# How a nanobody grips the Phe17 face of a HigA antidote protein

Phe17 of the target is the residue to look at first. This aromatic side chain sits in a helix, among Val12, Asp16, Pro20 and Leu21, and a second patch around Phe60, Phe61 and Phe67 completes a largely greasy surface with polar edges. The target is the HigA family addiction module antidote protein from Desulfovibrionaceae, or one domain of it; HigA proteins are the antitoxin halves of bacterial toxin-antitoxin pairs.

Target sequence: MADFTPIHPGEVLLKDFIEPLEVSHDKLAADLCTSEQHMGEIITGNRSITVETAMRLASFFGTSPQFWLNMQHQYDLVVFQKNNGGNGC

The binder is a nanobody, a single antibody domain that reaches its target mainly through three loops, CDR1, CDR2 and CDR3. Residues are numbered sequentially along each chain, not by an antibody scheme.

Starting binder, the first template: QVQLQESGGGLVQAGGSLRLSCAASGSSISGNIVGWYRQAPGKLRELVAAILNANTILYADSVKGRFTISRDNAKNTVYLQMNSLKAEDTAVYYCNALLVTDYSPNRYWGQGTQVTVSS

Folding the sequences together gives this model.
């Protein structure tokens, strides 16, 4: 079990939603009311999914907002633990 | 456990119509992403159409205006109405569902149904 390799929700968005559904990045950014640059940062794991983004993703794809937020929270928790629990003080 | 079974494929003359059906069992397709993909010999599998939610339906450019995806939640079935068929529509058509649970998107495929369009 690879417990210390967290998956950012942006990777899930890209690999399980955008790519298989062939959604264009510009169409999705428009529907999220954000820029393509901002969305690109989410996809690469350099920007967190906020409540607003989670609500818009849920509306576009038909998921719950909690699906996106739970993944973001799990990612943040694991990253904090690796940076602060595994590297000493 | 989700199972998807396609039906309705066959041989049809160019300009004709076919209606594909995808019956789902083991879970409801209501509220889930469902779609149709196709793969022609020697080509990569491509998206044909998908339903994301009640207000968002995606079509490949090559089928817009000719194909219509729909869903009957009471029958737990997804349909693809294919009109004005062309030789390039010849392919195996696959039904697909993406079930989104707590943390896990789970994608399921049917076994496929052959569509052959003759000139």
């Amino acid at each position: 079990m690879a417990d210390f390799t967290p998956i950012h929700p942006g990777e899930v968005l890209l690999k399980d939603f955008i790519e298989p559904l062939e959604v264009s990045h510009d169409k999705l950014a428009a529907d999220l009311c954000t820029s393509e640059q901002h969305m690109g940062e989410i996809i690469t794991g350099n920007r967190s999914i906020t409540v607003e983004t989670a609500m818009r993703l849920a509306s576009f794809f038909g998921t719950s907002p909690q699906f996106w937020l739970n993944m973001q929270h799990q990612y943040d928790l694991v990253v904090f633990q690796k940076n602060n629990g595994g590297n000493g003080c | 456990q989700v199972q998807l079974q396609e039906s309705g494929g066959g041989l049809v003359q160019a300009g004709g119509s076919l209606r594909l059906s995808c019956a789902a069992s083991g879970s409801s397709i209501s509220g889930n992403i469902v779609g149709w993909y196709r793969q022609a010999p020697g080509k990569l599998r491509e998206l044909v159409a998908a339903i994301l939610n009640a207000n968002t339906i995606l079509y490949a450019d090559s089928v817009k205006g000719r194909f219509t995806i729909s869903r009957d939640n009471a029958k737990n079935t997804v349909y693809l109405q294919m009109n004005s068929l062309k030789a390039e529509d010849t392919a195996v058509y696959y039904c697909n569902a993406l079930l989104v649970t707590d943390y896990s998107p789970n994608r399921y495929w049917g076994q496929g149904t052959q569509v052959t369009v003759s000139s």

In the starting model, the binder's Ile33 (CDR1), Leu98 and Val100 (both CDR3) pack against Phe17. Leu52 and Asn53 (CDR2) cover the Phe60 side, while Pro105 and Arg107 (CDR3) work near Asp16. Everything here is computed, not measured: a model built the interfaces, and scoring them gave the predicted effects on binding.

## CDR3 and CDR2 across Phe17 and Phe60

Problem: Can the Tyr103Phe + Pro105Phe variant out-bind the template?

Solution: No, it is predicted to fall far short, and the template stays. In the template, the binder's Tyr103 packs on target Asn70, and Pro105 packs on Val12, Asp16 and Phe67. The model finds no dependable placement for the two phenylalanines, so their new contacts are unknown. Nor can the loss be assigned to either mutation.

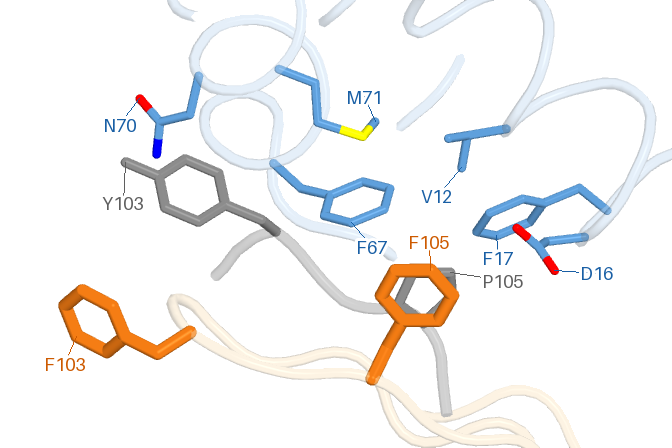
Binder mutations Tyr103Phe and Pro105Phe, old side chains gray and new ones orange, laid onto the earlier pose near target residues Val12, Asp16, Phe17, Phe67, Asn70 and Met71 in blue. Each close-up shows one of several predicted models, with close polar atoms joined by dashes; a bond that most other predictions lack is treated as absent in the text.

Problem: Rate Leu58Asp + Leu98Tyr: helps, hurts, or neutral?

Solution: Hurts, and by a large predicted margin; the template is unchanged. Leu58, in CDR2, only grazes the target's Leu21 and Val23, whereas Leu98 packs on Phe17. The variant gives no reliable interface to inspect. One plausible contributor is the negative charge that Asp58 brings close to two nonpolar target residues, but Leu98Tyr changes at the same time.

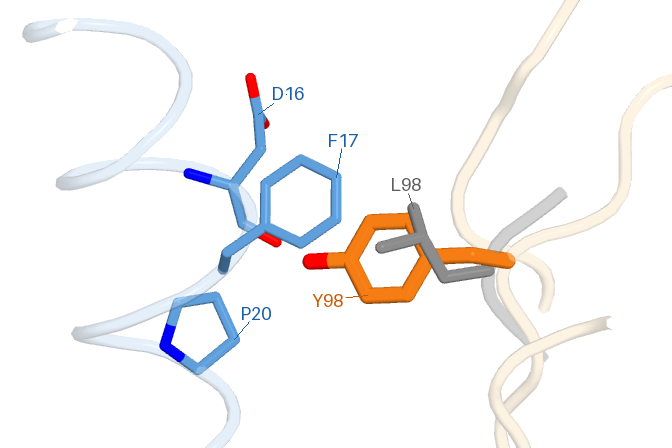
Leu98Tyr on the binder, laid onto the earlier pose, with target residues Asp16, Phe17 and Pro20.

Problem: Is Thr56Ile expected to increase the affinity of the binder for the target?

Solution: No; a large decrease is expected, and Thr56 remains. This CDR2 residue makes only light contact with the target's Phe60. Isoleucine is greasier and might seem suited to an aromatic neighbor, yet the modelled complex becomes unreliable. So slight a starting contact does not explain so large a loss.

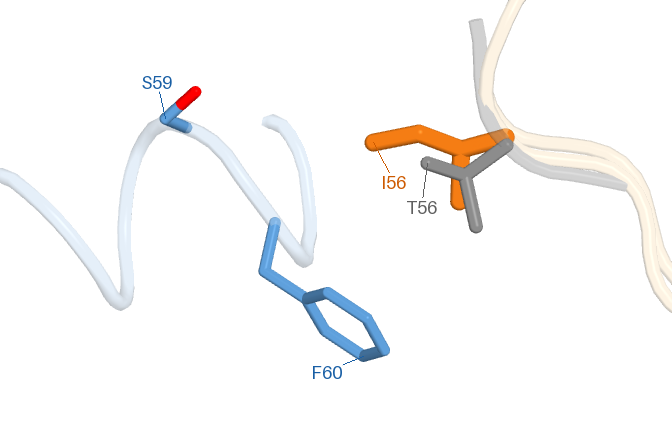
Thr56Ile on the binder, laid onto the earlier pose, with target residues Ser59 and Phe60.

Problem: Would ordering Ala50Leu + Pro105Gly give me a better binder than I have now?

Solution: No, a much worse binder is predicted, so the template holds. Ala50, in CDR2, just brushes target Leu21; Pro105 packs on Val12, Asp16 and Phe67. No trustworthy pose emerges for the variant. Glycine has no side chain with which to replace the proline's packing, which probably contributes, though the larger Leu50 could also matter.

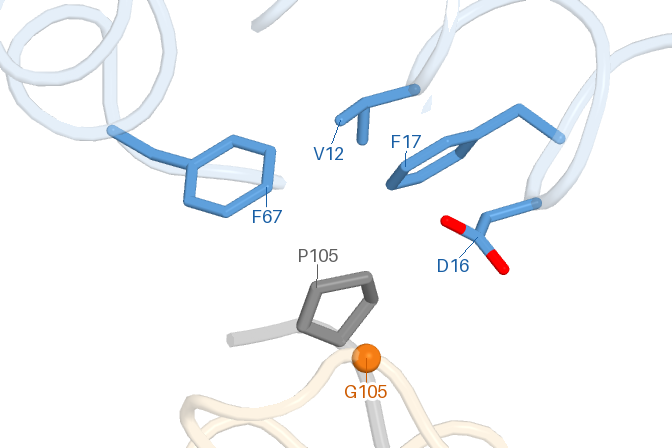
Pro105Gly on the binder, laid onto the earlier pose, with target residues Val12, Asp16, Phe17 and Phe67.

Problem: If Thr56Ile + Tyr103Phe were made, would binding to the target suffer?

Solution: Yes, binding would suffer badly, according to the prediction, and neither mutation is kept. Thr56 has its light touch on Phe60 and Tyr103 its packing on Asn70, but the variant's own contacts cannot be read with confidence. Thr56Ile alone already scores far below this same template, so the pair does not show what Tyr103Phe does by itself.

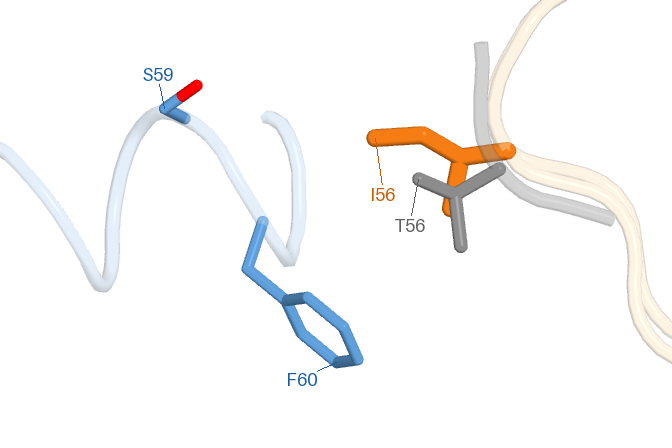
Thr56Ile on the binder, laid onto the earlier pose, with target residues Ser59 and Phe60.

## Position 56 and the outer part of CDR3

Problem: Can the Thr56Arg variant out-bind the template?

Solution: Yes, it is predicted to do so, and Arg56 enters the template. Where Thr56 merely grazed Phe60, the arginine packs on it, hydrogen-bonds to its backbone and forms a salt bridge with target Asp31. The target's Lys27 is also nearby, an unfavorable like charge. The likely reason for the gain is that the pairing with Asp31 outweighs that repulsion.

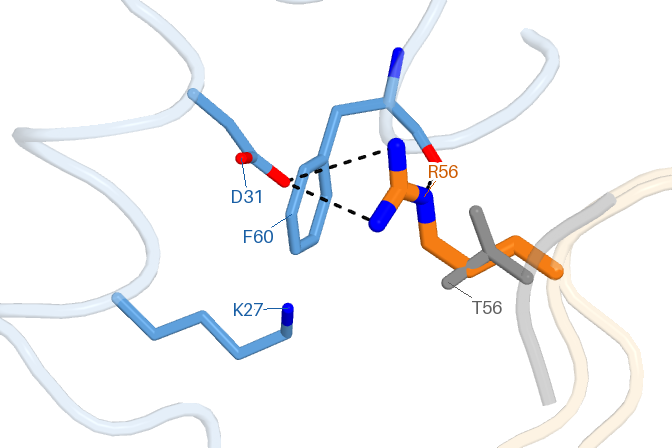
Thr56Arg on the binder, with target residues Lys27, Asp31 and Phe60.

Problem: Rate Thr101Val + Tyr103Arg: helps, hurts, or neutral?

Solution: Hurts, with a large predicted loss; the template keeps Thr101 and Tyr103. In the current model Thr101 lightly touches target Phe67, and Tyr103 lightly touches Phe67 and Met71. The variant has no dependable pose. Arg103 would trade an aromatic ring for a positive charge beside these nonpolar residues, a possible cause that the accompanying Thr101Val leaves unproven.

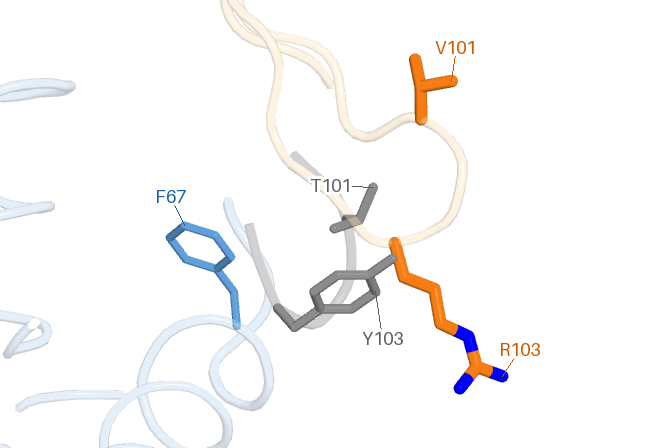
Thr101Val and Tyr103Arg on the binder, laid onto the earlier pose, with target residue Phe67.

Problem: Is Leu99Ile + Thr101Asn expected to increase the affinity of the binder for the target?

Solution: Yes, an increase is expected, and both mutations join Arg56 in the template. The contacts offer no explanation. Residue 99 has no steady contact with the target before or after, and residue 101 touches Phe67 lightly in both models. Which mutation matters, or whether both do, remains open.

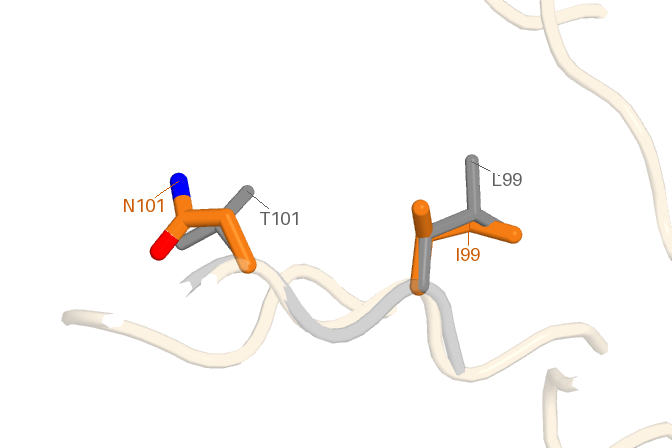
Leu99Ile and Thr101Asn on the binder, with no target residue close enough to be drawn.

## CDR1 and the base of CDR3

Problem: Would ordering Gly31Ala + Leu98Ile give me a better binder than I have now?

Solution: No, a worse binder is predicted, and the template stays. Position 31, in CDR1, only brushes target Gly62 with either residue. At 98, leucine's packing on Phe17 shrinks to slight contact with Asp16 and Phe17. Pro105 newly packs on Phe17, but that does not rescue the score. Ile98's poorer fit against the ring is the likelier culprit, though the pair was not separated.

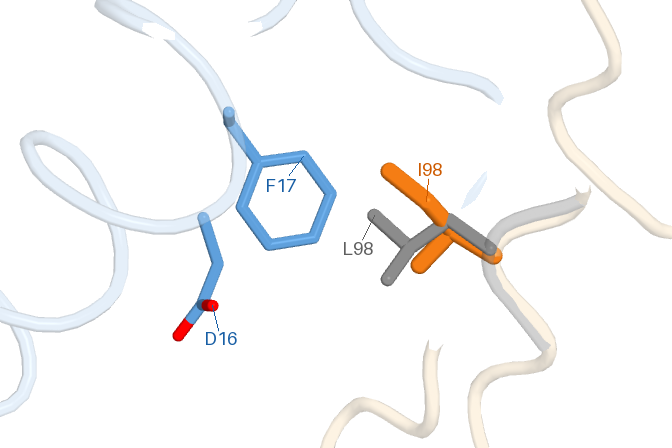
Leu98Ile on the binder, with target residues Asp16 and Phe17.

Problem: If Leu98Tyr were made, would binding to the target suffer?

Solution: Yes, binding would suffer greatly in the prediction, so Leu98 remains. Here the mutation stands alone. Tyr98 actually gains contacts, packing on Asp16 and Phe17 and hydrogen-bonding to the Asp16 backbone. Meanwhile Pro105 loses its packing on Val12, and Arg107 loses its own hydrogen bond to the Asp16 backbone. The bulkier tyrosine probably displaces neighbors that were doing useful work.

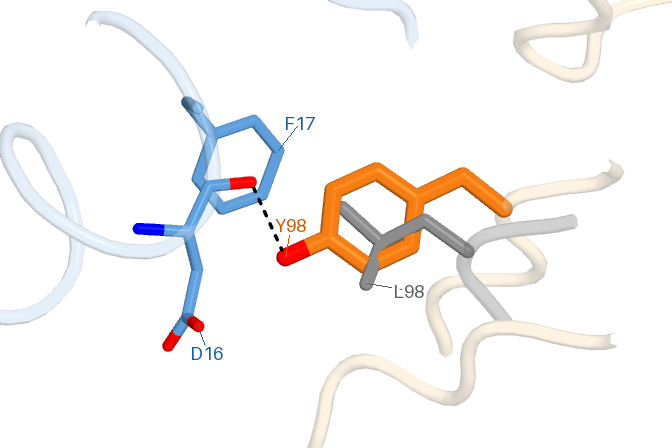
Leu98Tyr on the binder, with target residues Asp16 and Phe17.

Problem: Can the Ser30Ala variant out-bind the template?

Solution: No, it is predicted to tie, and the template keeps Ser30. This CDR1 residue has no steady contact with the target, either as serine or as alanine. Removing one small hydroxyl away from the interface would be expected to change little.

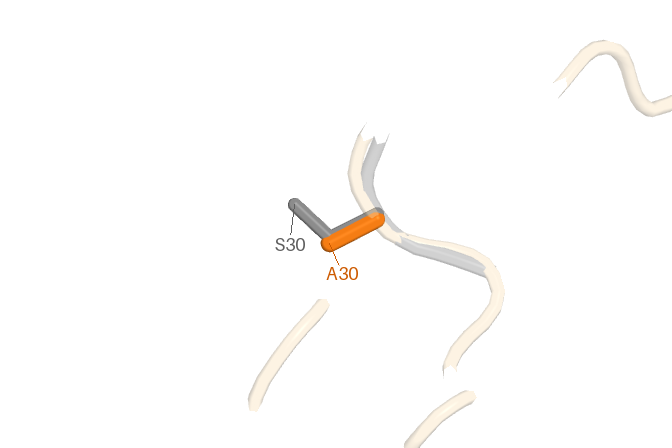
Ser30Ala on the binder, with no target residue close enough to be drawn.

## The Phe60 edge, Phe17 and Asp16

Problem: Rate Leu52Gly + Arg56Glu: helps, hurts, or neutral?

Solution: Hurts, by a wide predicted margin; both template residues stay. Leu52 packs on target Leu21, Phe60 and Phe61, while Arg56 holds Asp31 and Phe60. The variant yields no confident arrangement. Glu56 carries the same charge as Asp31 and so cannot replace the salt bridge, a likely cost, but the loss of Leu52's side chain is mixed in with it.

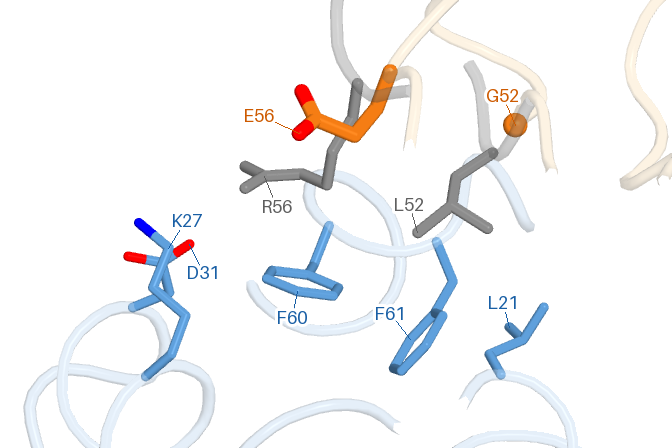
Leu52Gly and Arg56Glu on the binder, laid onto the earlier pose, with target residues Leu21, Lys27, Asp31, Phe60 and Phe61.

Problem: Is Asn53Tyr expected to increase the affinity of the binder for the target?

Solution: No; a large decrease is expected, and Asn53 is retained. The asparagine side chain hydrogen-bonds to the backbone of target Ser59 and Phe60. Tyr53 packs on Gly62 instead, and neighboring Leu52 no longer packs on Phe60. Losing those polar contacts probably costs more than the new packing returns.

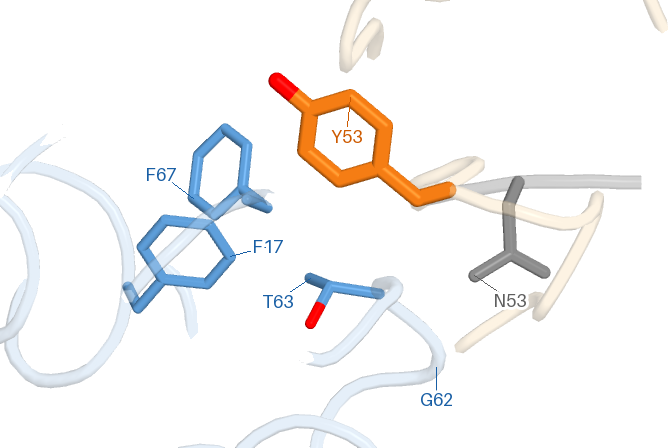
Asn53Tyr on the binder, with the old binder laid onto the new pose and target residues Phe17, Gly62, Thr63 and Phe67.

Problem: Would ordering Leu98Phe + Arg107Leu give me a better binder than I have now?

Solution: No, a far worse binder is predicted, and the template is unchanged. Leu98 packs on Phe17; Arg107 packs on Pro20 and hydrogen-bonds to the backbone of Asp16. The new side chains have no reliable pose. Leu107 cannot make that side-chain hydrogen bond, which may explain part of the loss, but Leu98Phe prevents a clean assignment.

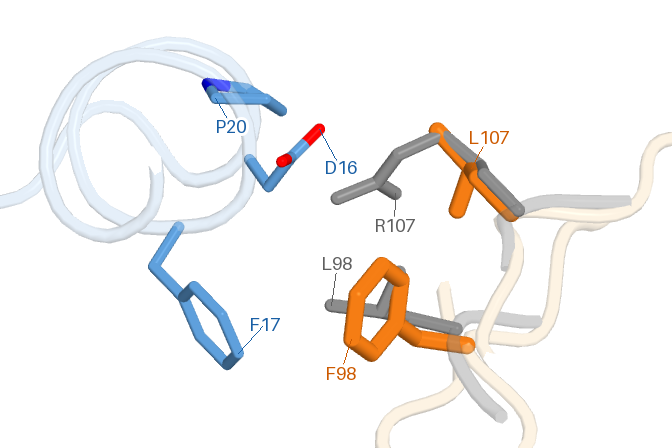
Leu98Phe and Arg107Leu on the binder, laid onto the earlier pose, with target residues Asp16, Phe17 and Pro20.

Problem: If Leu98Gln + Ser104Asn were made, would binding to the target suffer?

Solution: Yes, binding would suffer severely, the prediction says, and neither mutation is kept. Gln98 still packs on Phe17 and adds a hydrogen bond to the Asp16 backbone; Val100 and Pro105 also gain packing on Phe17. Residue 104 lightly touches Phe67 throughout. More contacts, then, do not mean a better score. A polar side chain against Phe17 may be part of the cost, but the contacts do not settle it.

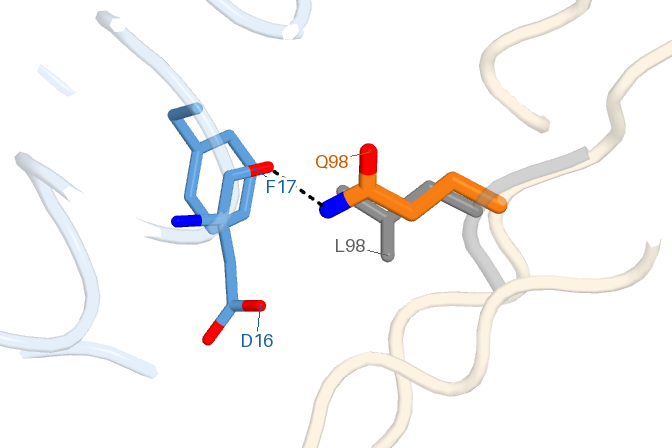
Leu98Gln on the binder, with target residues Asp16 and Phe17.

Problem: Can the Asn53Ile + Arg107Tyr variant out-bind the template?

Solution: No, it falls far short in the prediction, leaving Asn53 and Arg107 in place. Those residues hydrogen-bond to the target backbone, Asn53 at Ser59 and Phe60, Arg107 at Asp16. The variant's interface cannot be modelled confidently. Ile53 has no polar side-chain group to replace asparagine's hydrogen bonds, a probable contributor; the share due to Arg107Tyr is unknown.

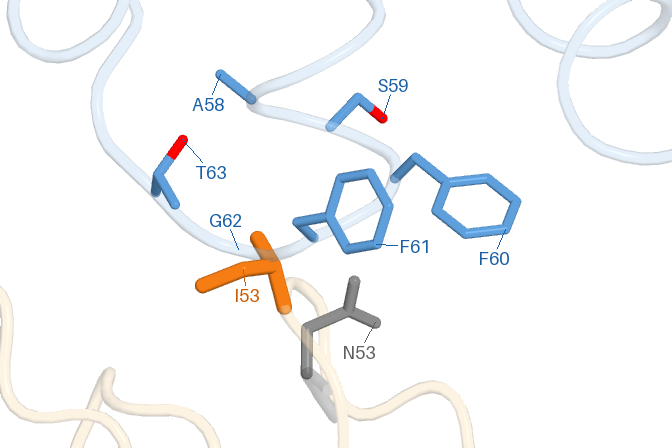
Asn53Ile on the binder, laid onto the earlier pose, with target residues Ala58, Ser59, Phe60, Phe61, Gly62 and Thr63.

Problem: Rate Arg56Thr + Tyr103Phe: helps, hurts, or neutral?

Solution: Hurts, with a large predicted drop, so Arg56 and Tyr103 stay. Thr56 has no steady contact with the target, and the salt bridge to Asp31 disappears along with the contacts to Phe60. Phe103 touches Phe67, Asn70 and Met71 only lightly, where Tyr103 packed on Asn70. Loss of the charge pairing is a reasonable partial explanation, but the two mutations remain entangled.

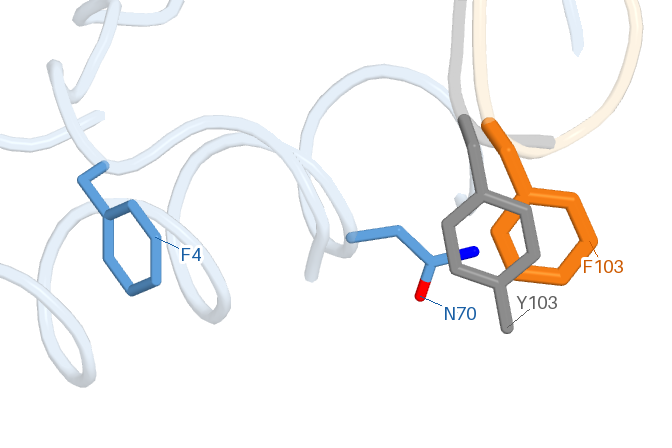
Tyr103Phe on the binder, with target residues Phe4 and Asn70.

Problem: Is Ile33Leu expected to increase the affinity of the binder for the target?

Solution: No; a large decrease is expected, and Ile33 remains. This CDR1 isoleucine packs on target Phe17, Leu21 and Phe61 together, while Leu33 keeps only Phe17. The two side chains are equally greasy and equal in atom count, so the difference probably lies in shape.

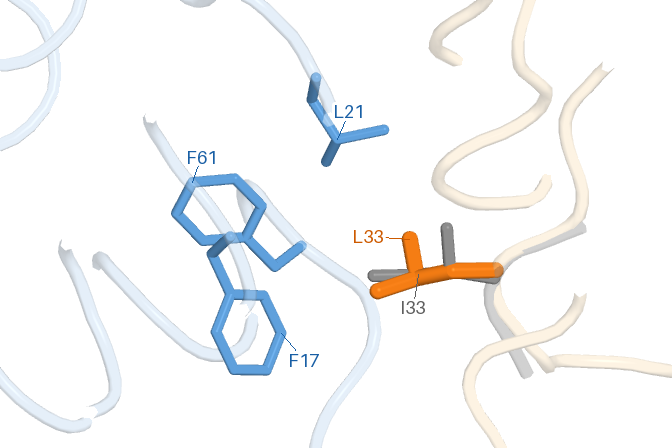
Ile33Leu on the binder, with target residues Phe17, Leu21 and Phe61.

Problem: Would ordering Asn55Arg + Pro105Tyr give me a better binder than I have now?

Solution: Yes, a better binder is predicted, and both mutations enter the template. Residue 55, in CDR2, has no steady target contact before or after. Tyr105 keeps proline's packing on Val12, Asp16 and Phe67 and adds a hydrogen bond to Asp16. That extra polar contact is the more visible explanation, although Arg55 was never tested apart from it.

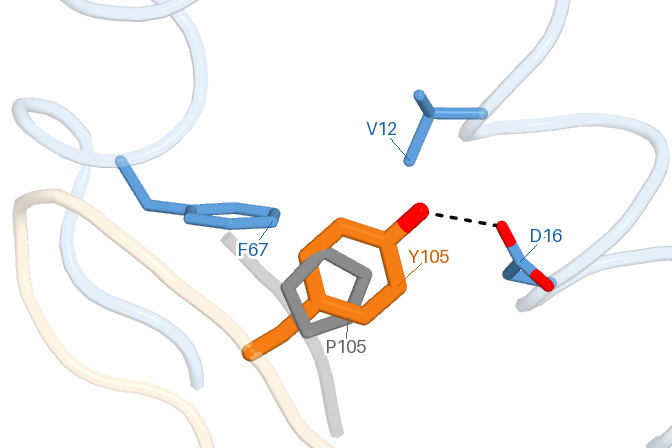
Pro105Tyr on the binder, with target residues Val12, Asp16 and Phe67.

The last template is the best design overall, predicted to be far better than the start. It carries Thr56Arg, Leu99Ile, Thr101Asn, Asn55Arg and Pro105Tyr.

Best design: QVQLQESGGGLVQAGGSLRLSCAASGSSISGNIVGWYRQAPGKLRELVAAILNARRILYADSVKGRFTISRDNAKNTVYLQMNSLKAEDTAVYYCNALIVNDYSYNRYWGQGTQVTVSS

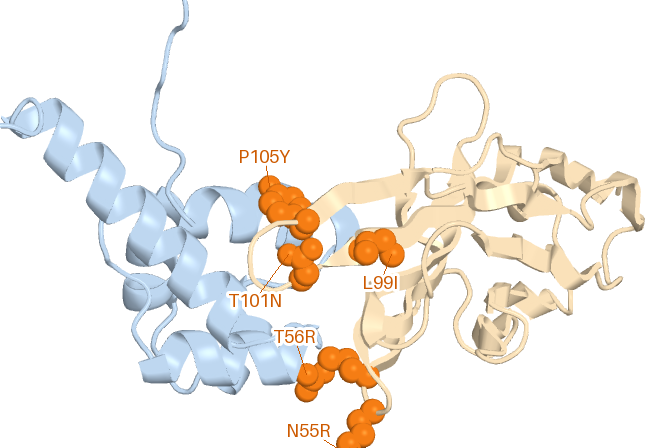
The whole final complex, target pale blue and binder pale orange, with the side chains that differ from the start as orange spheres.

## What this target wants from a binder

The predictions favor a compact nonpolar core facing Phe17. Ile33 reaches Phe17, Leu21 and Phe61 at once, and even leucine is a poor substitute. Leu98 is similarly demanding: tyrosine fails alone, and isoleucine, phenylalanine and glutamine fail in company. Leu52 belongs to the same greasy surface, though its only replacement, glycine, came with another mutation.

Around that core, the predictions favor side chains that can hydrogen-bond to the target's backbone. Asn53 does this at Ser59 and Phe60, and tyrosine there is clearly unfavorable. Arg107 does it at Asp16, but its replacements were tested only in pairs, so its own importance is less certain.

At the edges, charge and mixed character look useful. Arg56 suits Asp31 and Phe60 despite nearby Lys27; isoleucine is a poor choice there, and a negative charge looks unwise. At 105, tyrosine combines packing with a hydrogen bond to Asp16, while phenylalanine and glycine appear only in losing pairs. Tyr103 is best left alone for now, since every variant that changed it lost, always alongside another mutation.

Finally, contact lists have limits. Leu99Ile + Thr101Asn gains without a visible cause, and Leu98Gln + Ser104Asn loses despite added contacts. What the predictions favor is keeping the core intact and adding polar contacts at its rim.